# Side-chain swaps in a minibinder against a bacterial AMMECR1 domain-containing protein

The target is a bacterial AMMECR1 domain-containing protein: MARQAVEHYVRYKASLPLPSDTPKELLTGKAATFVSLHRKGRLRGCIGTLEPWQENVAEEIIQNAVSACSRDPRFSPVRTDELQDLEISVDVLSAPEKIGSPGELQVKKYGVIVTSGHKRGVLLPDLHGVETVEEQVSIAMQKAGIRPGDTMQLQRFKVTRHV

The starting minibinder: SRELKILMESLLATADDVEFESDAEFEAMYERLAPYMTDAERARFRELLDEYLRLWRAQGGKLPNPGAMLGHMFQRFLDYLNQ

Folding the sequences together gives this model.
Amino acid sequence: MARQAVEHYVRYKASLPLPSDTPKELLTGKAATFVSLHRKGRLRGCIGTLEPWQENVAEEIIQNAVSACSRDPRFSPVRTDELQDLEISVDVLSAPEKIGSPGELQVKKYGVIVTSGHKRGVLLPDLHGVETVEEQVSIAMQKAGIRPGDTMQLQRFKVTRHV
Amino acid sequence: SRELKILMESLLATADDVEFESDAEFEAMYERLAPYMTDAERARFRELLDEYLRLWRAQGGKLPNPGAMLGHMFQRFLDYLNQ
């Protein structure tokens, strides 16, 4: 689905209409998703949502795929001549659950949410250059402005990756 | 706008996946974001970006936690948007 959405938008500058063969479970549920694009082993675009914004998962994926290939400000829009080299993945996020300690995290499997008062930091699992749970938590805290010693709550969420 | 907030949240979640090597890359990012912004939002983002770039340049273009510090800049902008 994501590859179809990217290719359709790059070629026609229009969003992919919902395919008639879309699995029903993608039409009846909501989930936050990220669409990640890589080319020749390097990030080419990655846009998603931490909470569902669309009526269903299928629409969420289509919208995020369009944004990842055309609206990520870190990169120029994907060109037609890049499509055959493009590696596309979709991450479907579970609802977050509270955890009691960093020992319930796995840096390659769970994303983390750190919260202290009004401050909230989020980091996806399996990011390049983030190899330990300690790094994952530290980076999320720094992004939120949470200092060591601040009282904080931890949550984890699972990511199901589809390539 | 809503699109701007979605973009900021995505960038926050993935900021450490991207290493910018030059001032020109930061300016290109600004130029791609600017159309989604009002004049006031552009002024605020420019202020935050220039603050980050001063630190980045002062460290020779090599911050100790570049993704986390860039993400903090995006969070400050998102906080502004949510006022």
């Amino acid at each position: 689905m994501a590859r179809q959405a990217v290719e359709h938008y790059v070629r026609y500058k229009a969003s992919l209409p919902l395919p008639s063969d879309t699995p029903k479970e993608l039409l009846t549920g909501k989930a936050a998703t990220f669409v990640s694009l890589h080319r020749k082993g390097r990030l080419r675009g990655c846009i998603g949502t931490l909470e569902p914004w669309q009526e269903n998962v299928a629409e969420e994926i289509i919208q995020n795929a369009v944004s990842a290939c055309s609206r990520d400000p870190r990169f120029s829009p994907v060109r037609t001549d890049e499509l055959q080299d493009l590696e596309i993945s979709v991450d479907v996020l579970s609802a977050p659950e509270k955890i009691g300690s960093p020992g319930e995290l796995q840096v390659k499997k769970y994303g983390v949410i750190v919260t202290s008062g009004h401050k909230r930091g989020v980091l996806l699992p399996d990011l390049h250059g983030v190899e330990t749970v300690e790094e994952q938590v530290s980076i999320a805290m720094q992004k939120a402005g949470i200092r060591p010693g601040d009282t904080m709550q931890l949550q984890r969420f699972k990511v199901t990756r589809h390539v | 706008s809503r699109e701007l907030k979605i973009l900021m949240e995505s960038l926050l979640a993935t900021a450490d996946d991207v290493e910018f090597e030059s001032d020109a890359e930061f300016e290109a990012m600004y130029e791609r974001l600017a159309p989604y912004m009002t004049d006031a939002e552009r002024a605020r983002f420019r202020e935050l970006l220039d603050e980050y770039l001063r630190l980045w340049r002062a460290q020779g273009g090599k911050l100790p936690n570049p993704g986390a510090m860039l993400g903090h800049m995006f969070q400050r902008f998102l906080d502004y948007l949510n006022q």

All structures and binding effects here are computed, and would need to be checked by experiment.

## Helix 1 and the contacts near target Q142 and K143

Round 1 makes L11->K + A68->T, and the pair ranks lower than the starting design. Binder L11 normally rests against target P73 and R74, while binder A68, in helix 4, meets target Q142. The variant cannot be placed reliably on the target, so there are no new contacts to compare and neither swap can be singled out. The starting design remains the template, meaning the best design so far, on which each round builds.

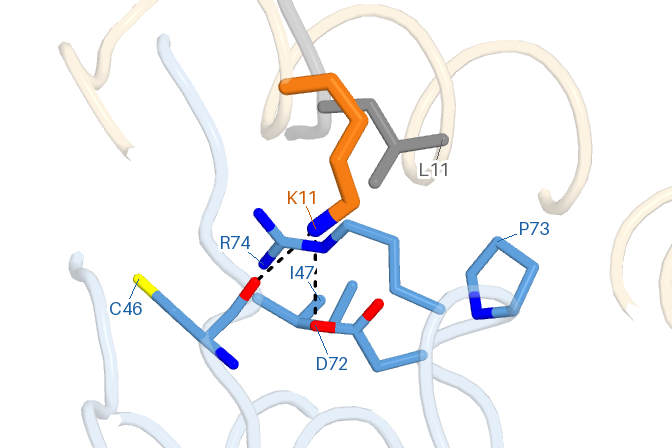
L11->K near target I47, P73 and R74, with the old side chain in gray, the new one in orange and target residues in blue. Each close-up shows one of several predicted models, with close polar atoms joined by dashes; a bond that most other predictions lack is treated as absent in the text.

In round 2, L12->I + D16->E is predicted to bind more tightly. Both positions lie in helix 1. The backbone hydrogen bond from binder position 12 to target K143 is unchanged. Binder D16 only grazed the target, whereas E16, one methylene longer, lies against target K143 and forms a salt bridge with it. Binder T14 also picks up target C46. Glutamate's reach is a plausible explanation, though the swaps are not tested separately. Both enter the template.

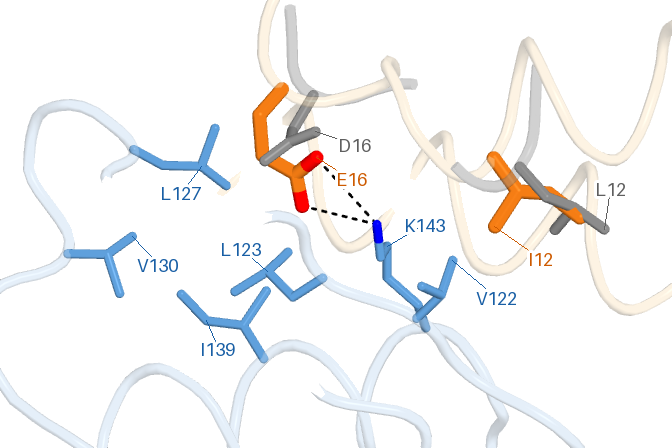
L12->I + D16->E with target L123, I139 and K143.

N65->D, in round 3, scores about level with the template. This binder loop residue loses its hydrogen bond to target Q142, which the aspartate only brushes. That bond therefore seems to contribute little, as is common when water can satisfy the same polar groups. N65 stays.

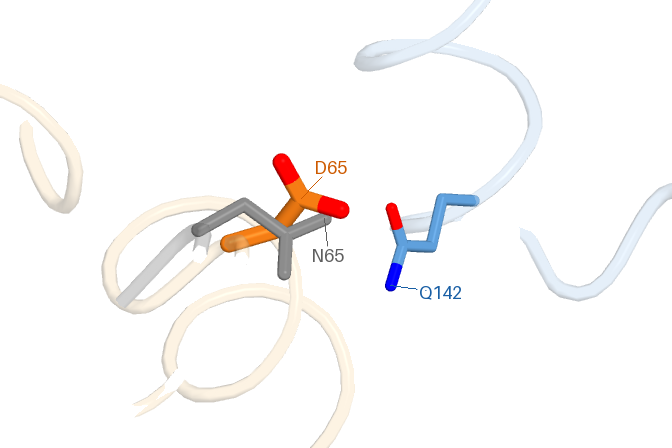
N65->D beside target Q142.

## The target loop around P73

Round 4 tries L11->N + L33->Y, which is predicted to impair binding. Binder N11 still touches target R74 and adds a hydrogen bond to target D72, but gives up leucine's contact with target P73. In helix 2, binder Y33 meets that proline just as L33 did. Elsewhere several contacts appear, while binder T14 loses target F34. A new polar bond may be poor compensation for nonpolar cover over the proline, although the bulkier Y33 could also be responsible. Neither swap is kept.

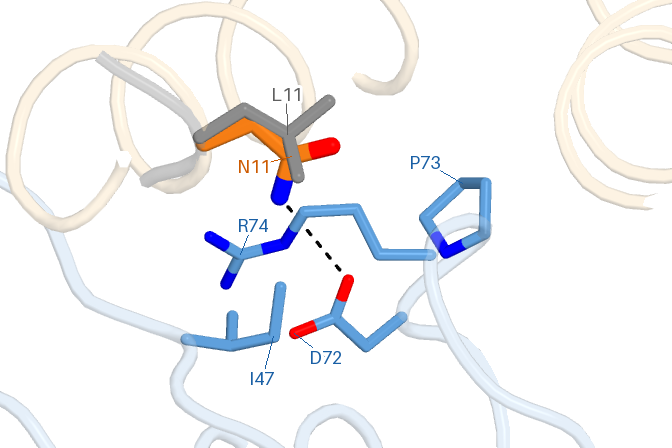
L11->N with target D72, P73 and R74.

With R32->E alone, round 5 scores below the template. From helix 2, binder R32 lies against target P73 and F75 and hydrogen bonds to the backbone of both. E32 retains only the packing on the proline. Arginine can donate hydrogen bonds to backbone carbonyls and the shorter, negatively charged glutamate cannot, which probably explains the drop. The template keeps R32.

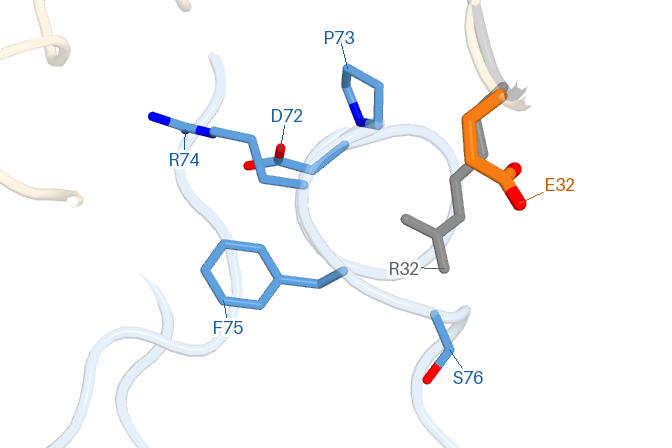
R32->E beside the target loop from D72 to S76.

## Target I47, W53 and the neighboring P73 loop

Round 6 introduces I6->Y and ranks higher. Early in helix 1, binder I6 touched only target W53. Y6 preserves that contact, spreads across target I47, T49 and S67, and hydrogen bonds to target N64 and S67. This patch mixes nonpolar and polar groups, so it appears to suit a broad ring tipped with a hydroxyl. Binder T14 loses target C46, evidently an affordable cost. Y6 joins the template.

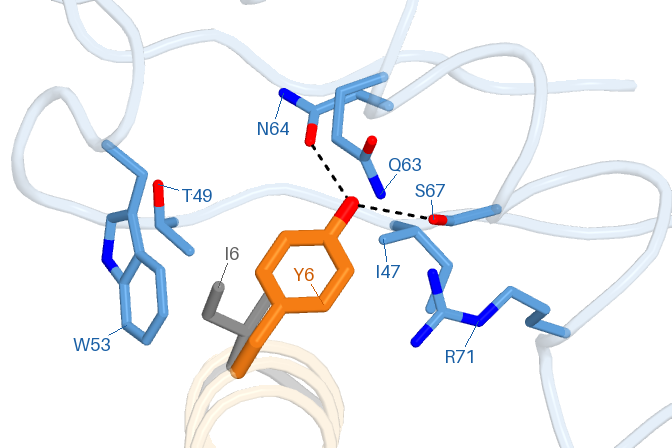
I6->Y among target I47, T49, W53, N64 and S67.

K5->R + R32->Y, in round 7, is predicted to bind far more weakly. Binder position 5 goes from skimming target W53 to having no lasting contact. Binder Y32 lies against target R71 and P73, but lacks arginine's hydrogen bond to the proline backbone and its contact with target F75. Farther away, binder E16 loses target I139 and the K143 salt bridge, and hydrogen bonds to target H38 instead. Together with round 5, this suggests that losing R32 is costly, though R5 may contribute. Both swaps are dropped.

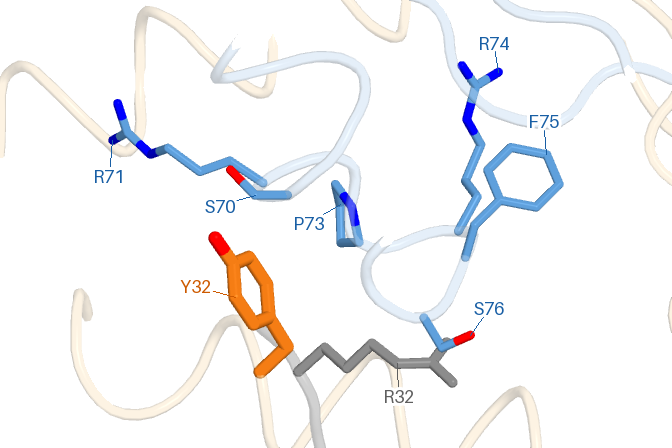
R32->Y with target R71, P73 and F75.

Round 8 pairs L11->Y + L33->I, and the result ranks lower. Binder Y11 touches target I47 and P73 and hydrogen bonds to the backbone of target R71, but no longer rests on target R74. Binder I33 keeps the proline contact. Nearby, binder L7 loses target R71 and binder V18 loses target F75. The larger ring may unsettle its neighbors, although its effect cannot be separated from that of I33. The template retains both leucines.

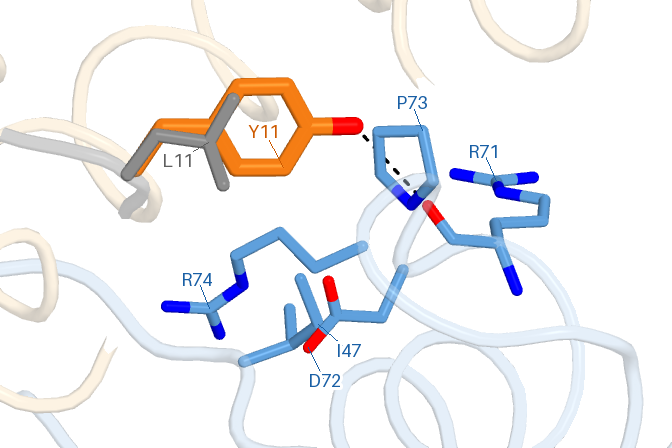
L11->Y with target I47, R71, P73 and R74.

For round 9, S10->F + R32->K scores far below the template. Binder S10 sits against target I47 and hydrogen bonds to the backbone of target G48, while binder R32 holds the target's P73 loop. No dependable bound arrangement emerges for the variant, so any explanation is tentative. Phenylalanine has no hydroxyl and may not fit so close to the target backbone, and lysine keeps arginine's charge without its flat array of hydrogen bond donors. Neither is carried forward.

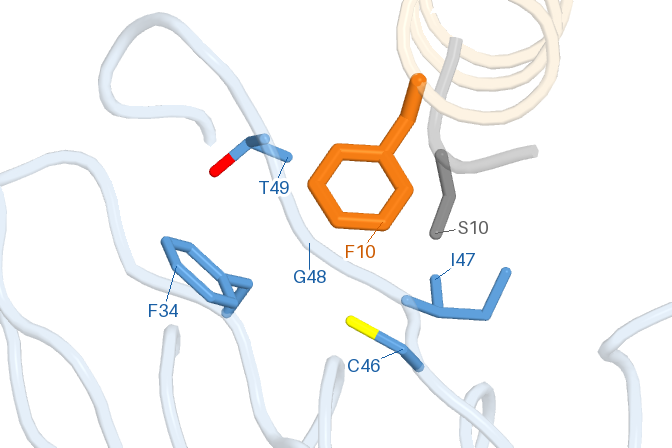
S10->F near target F34, I47 and G48.

L7->V leaves predicted binding essentially unchanged in round 10. Binder L7, in helix 1, leans on target R71, whereas V7 touches target P73. Binder Y36 now meets target R71, and binder T14 regains target C46. The contacts seem to be redistributed with little net effect, and L7 remains in the template.

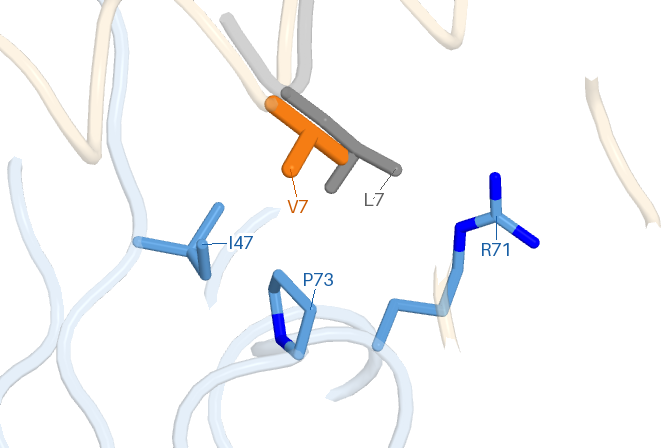
L7->V with target I47, R71 and P73.

## Helix 4 and the two ends of helix 1

Round 11 tests A68->Y, which is predicted to impair binding. Both side chains touch target Q142 from helix 4, so the ring gains no new partner. Meanwhile, binder Y6 stops packing against target S67 and binder V18 loses target F75. The extra bulk may shift how the binder sits, though the local contact alone does not explain the result. A68 stays.

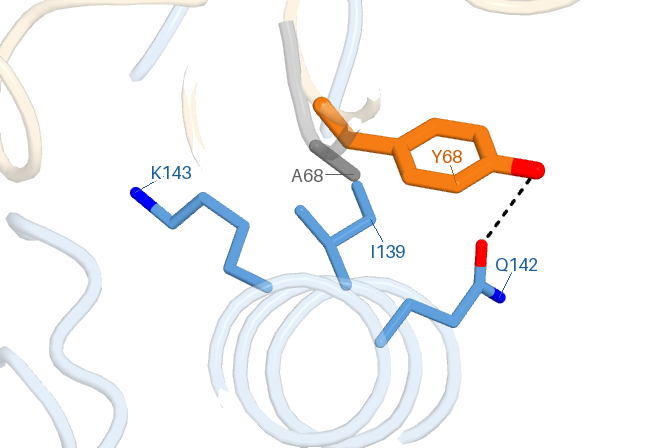
A68->Y beside target I139, Q142 and K143.

In round 12, Y6->M + H72->E ranks lower. Binder M6 still reaches target T49 and W53, but loses the rest of tyrosine's footprint, including the hydrogen bonds to target N64 and S67. In helix 4, binder H72 lay against target K143 and hydrogen bonded to its backbone. E72 hardly engages that lysine despite carrying the opposite charge. Either loss could account for the result, and both swaps are discarded.

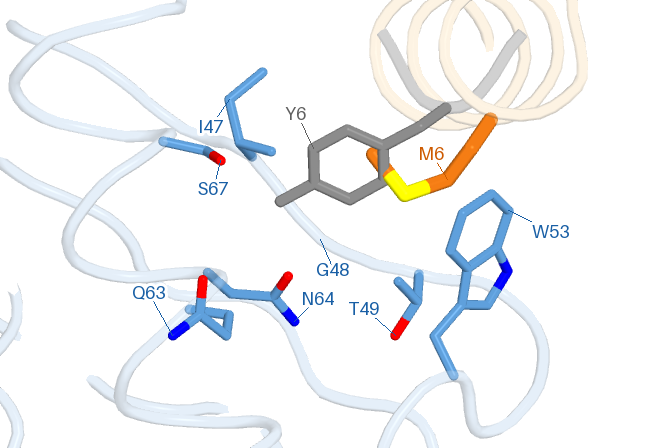
Y6->M among target T49, W53, N64 and S67.

E3->M + Q59->Y scores above the template in round 13. Binder E3 formed a salt bridge with target R71 in the starting design, but only grazes it in the current template. M3 settles against that arginine, whose long side chain offers packing surface as well as charge, and binder Y6 gains target Q63. Binder position 59, in helix 3, has no persistent target contact before or after. The contacts point toward M3, but an indirect effect of Y59 remains possible. Both are carried forward.

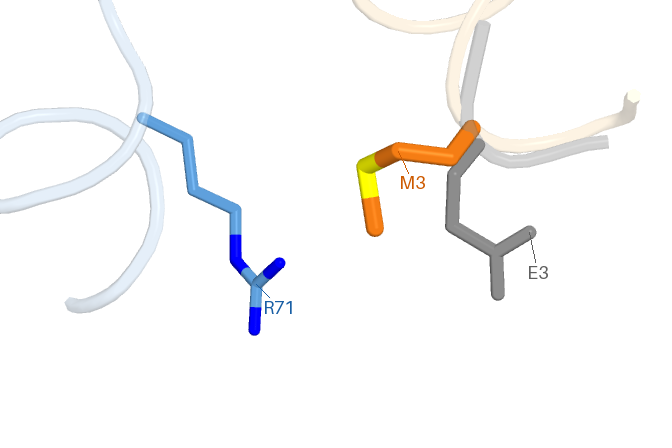
E3->M beside target R71.

Round 14 makes the single swap D17->L, and the design is predicted to bind more tightly. At the far end of helix 1, binder D17 made only glancing contact with target L43 and L127. L17 fits against target L43 and C46. These neighbors are nonpolar, so the likely benefit comes from replacing a short, strongly hydrated carboxylate with a side chain that can cover them. L17 becomes part of the template.

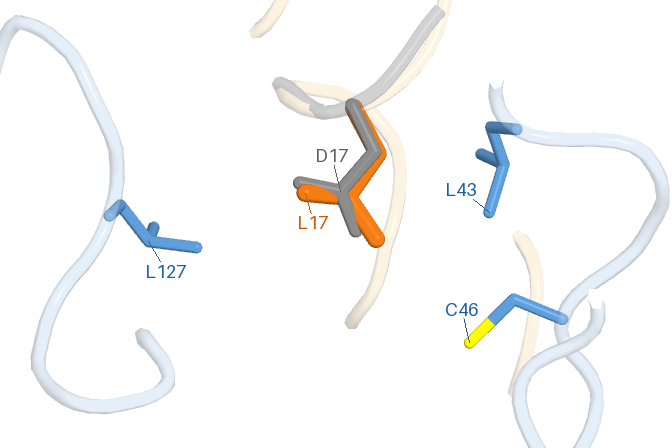
D17->L with target L43, C46 and L127.

With G71->Q + H72->Y, round 15 is predicted to bind more weakly. Both swaps sit in helix 4, facing target K143. Binder Q71 now rests on that lysine, but binder Y72 scarcely reaches it and loses histidine's hydrogen bond to its backbone. The backbone hydrogen bond from binder I12 to the same lysine also disappears. The added packing apparently fails to make up for these bonds, though the effects of the two swaps are not separated. The template is unchanged.

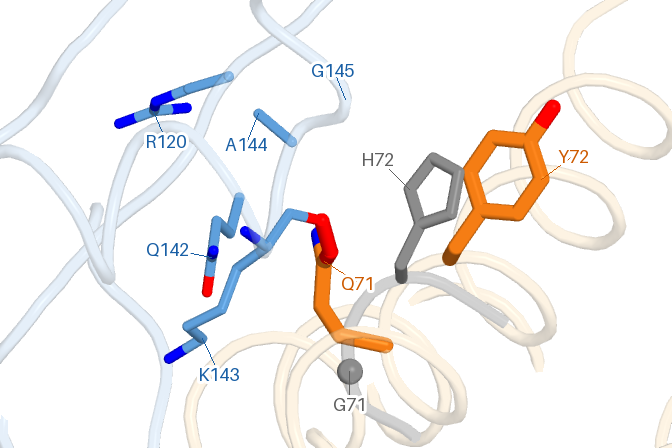
G71->Q + H72->Y near target R120, Q142 and K143.

Round 16, M3->E + Q75->R, scores below the template. Binder E3 trades methionine's packing on target R71 for a salt bridge. In helix 4, binder R75 hydrogen bonds to the backbone of target R120, a residue that glutamine only brushed. However, binder Y6 loses target Q63 and binder A13 loses target L50. This fits the suggestion from round 13 that packing serves position 3 better than charge pairing, although both comparisons include a second swap. M3 and Q75 stay.

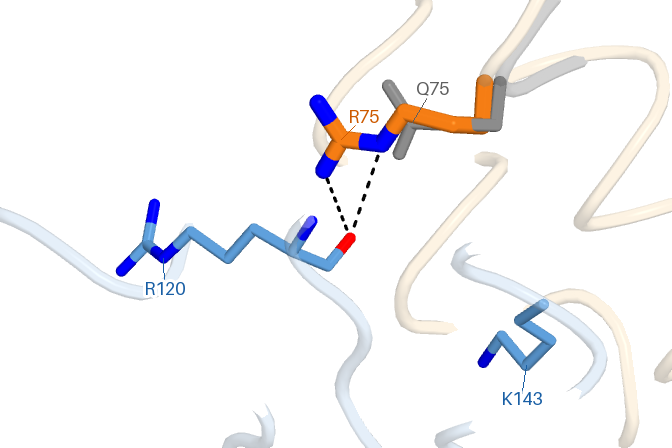
Q75->R with target R120 and K143.

L17->R ranks about even with the template in round 17. Binder R17 keeps target L43, exchanges target C46 for L127 and hydrogen bonds to target S36, but brings its positive charge close to target R161. Arginine's aliphatic stem may stand in for leucine in a way that aspartate could not, with repulsion perhaps offsetting the new bond. L17 is retained.

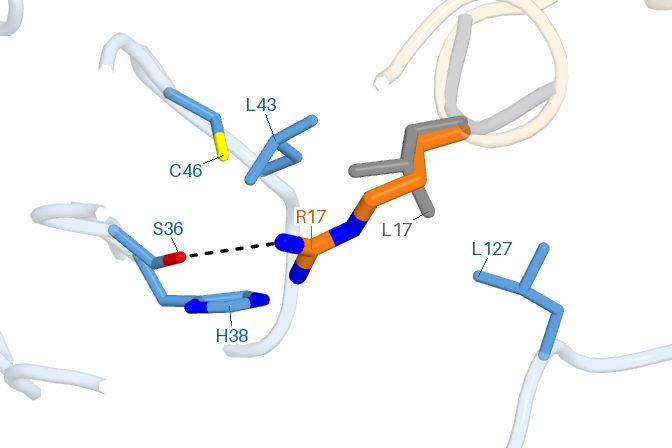
L17->R with target S36, L43, C46 and L127.

## The interface as a whole

The best design is the template from round 14, which ranks far higher than the start and has a confidently predicted interface. It carries E3->M + I6->Y + L12->I + D16->E + D17->L + Q59->Y.

Its sequence: SRMLKYLMESLIATAELVEFESDAEFEAMYERLAPYMTDAERARFRELLDEYLRLWRAYGGKLPNPGAMLGHMFQRFLDYLNQ

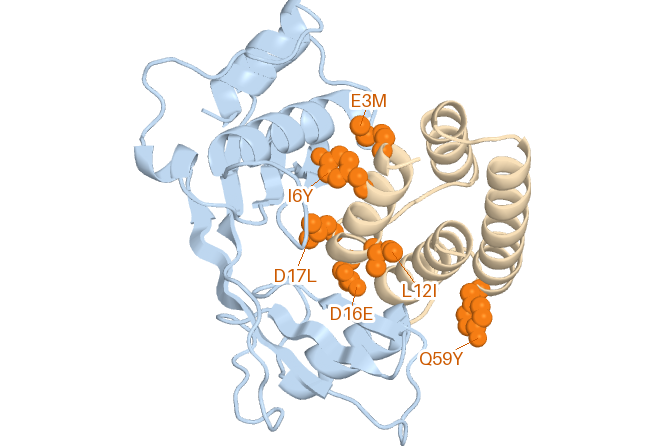
The final complex, with the target in pale blue, the binder in pale orange and side chains that differ from the start as orange spheres.

The predictions favor a binder whose first helix carries most of the interface. The clearest preferences come from single swaps. Tyrosine at binder position 6 combines packing around target I47 and W53 with hydrogen bonds to target N64 and S67. Binder position 17 benefits from enough aliphatic surface to cover target L43, which leucine and arginine supply about equally well. Paired swaps give more tentative support to binder M3 against target R71 and binder E16 reaching target K143. Binder I12 and Y59 accompany those swaps without separate evidence of their own.

At the target's P73 loop, the predictions favor binder R32 as a hydrogen bond donor to the backbone, with leucines at 11 and 33 covering the proline. They also favor keeping binder A68 small. Binder S10 and H72, each bonded to the target backbone, look worth preserving too, though they and the two leucines are only changed in pairs. Binder position 7 tolerates valine, and position 65 tolerates aspartate.

The changes to avoid, on these predictions, are replacing binder R32, putting aspartate at 17 or tyrosine at 68 and, less certainly, introducing a large ring at 10 or polar side chains at 11. An added hydrogen bond or salt bridge is no assurance of tighter predicted binding, especially when existing packing is lost along the way.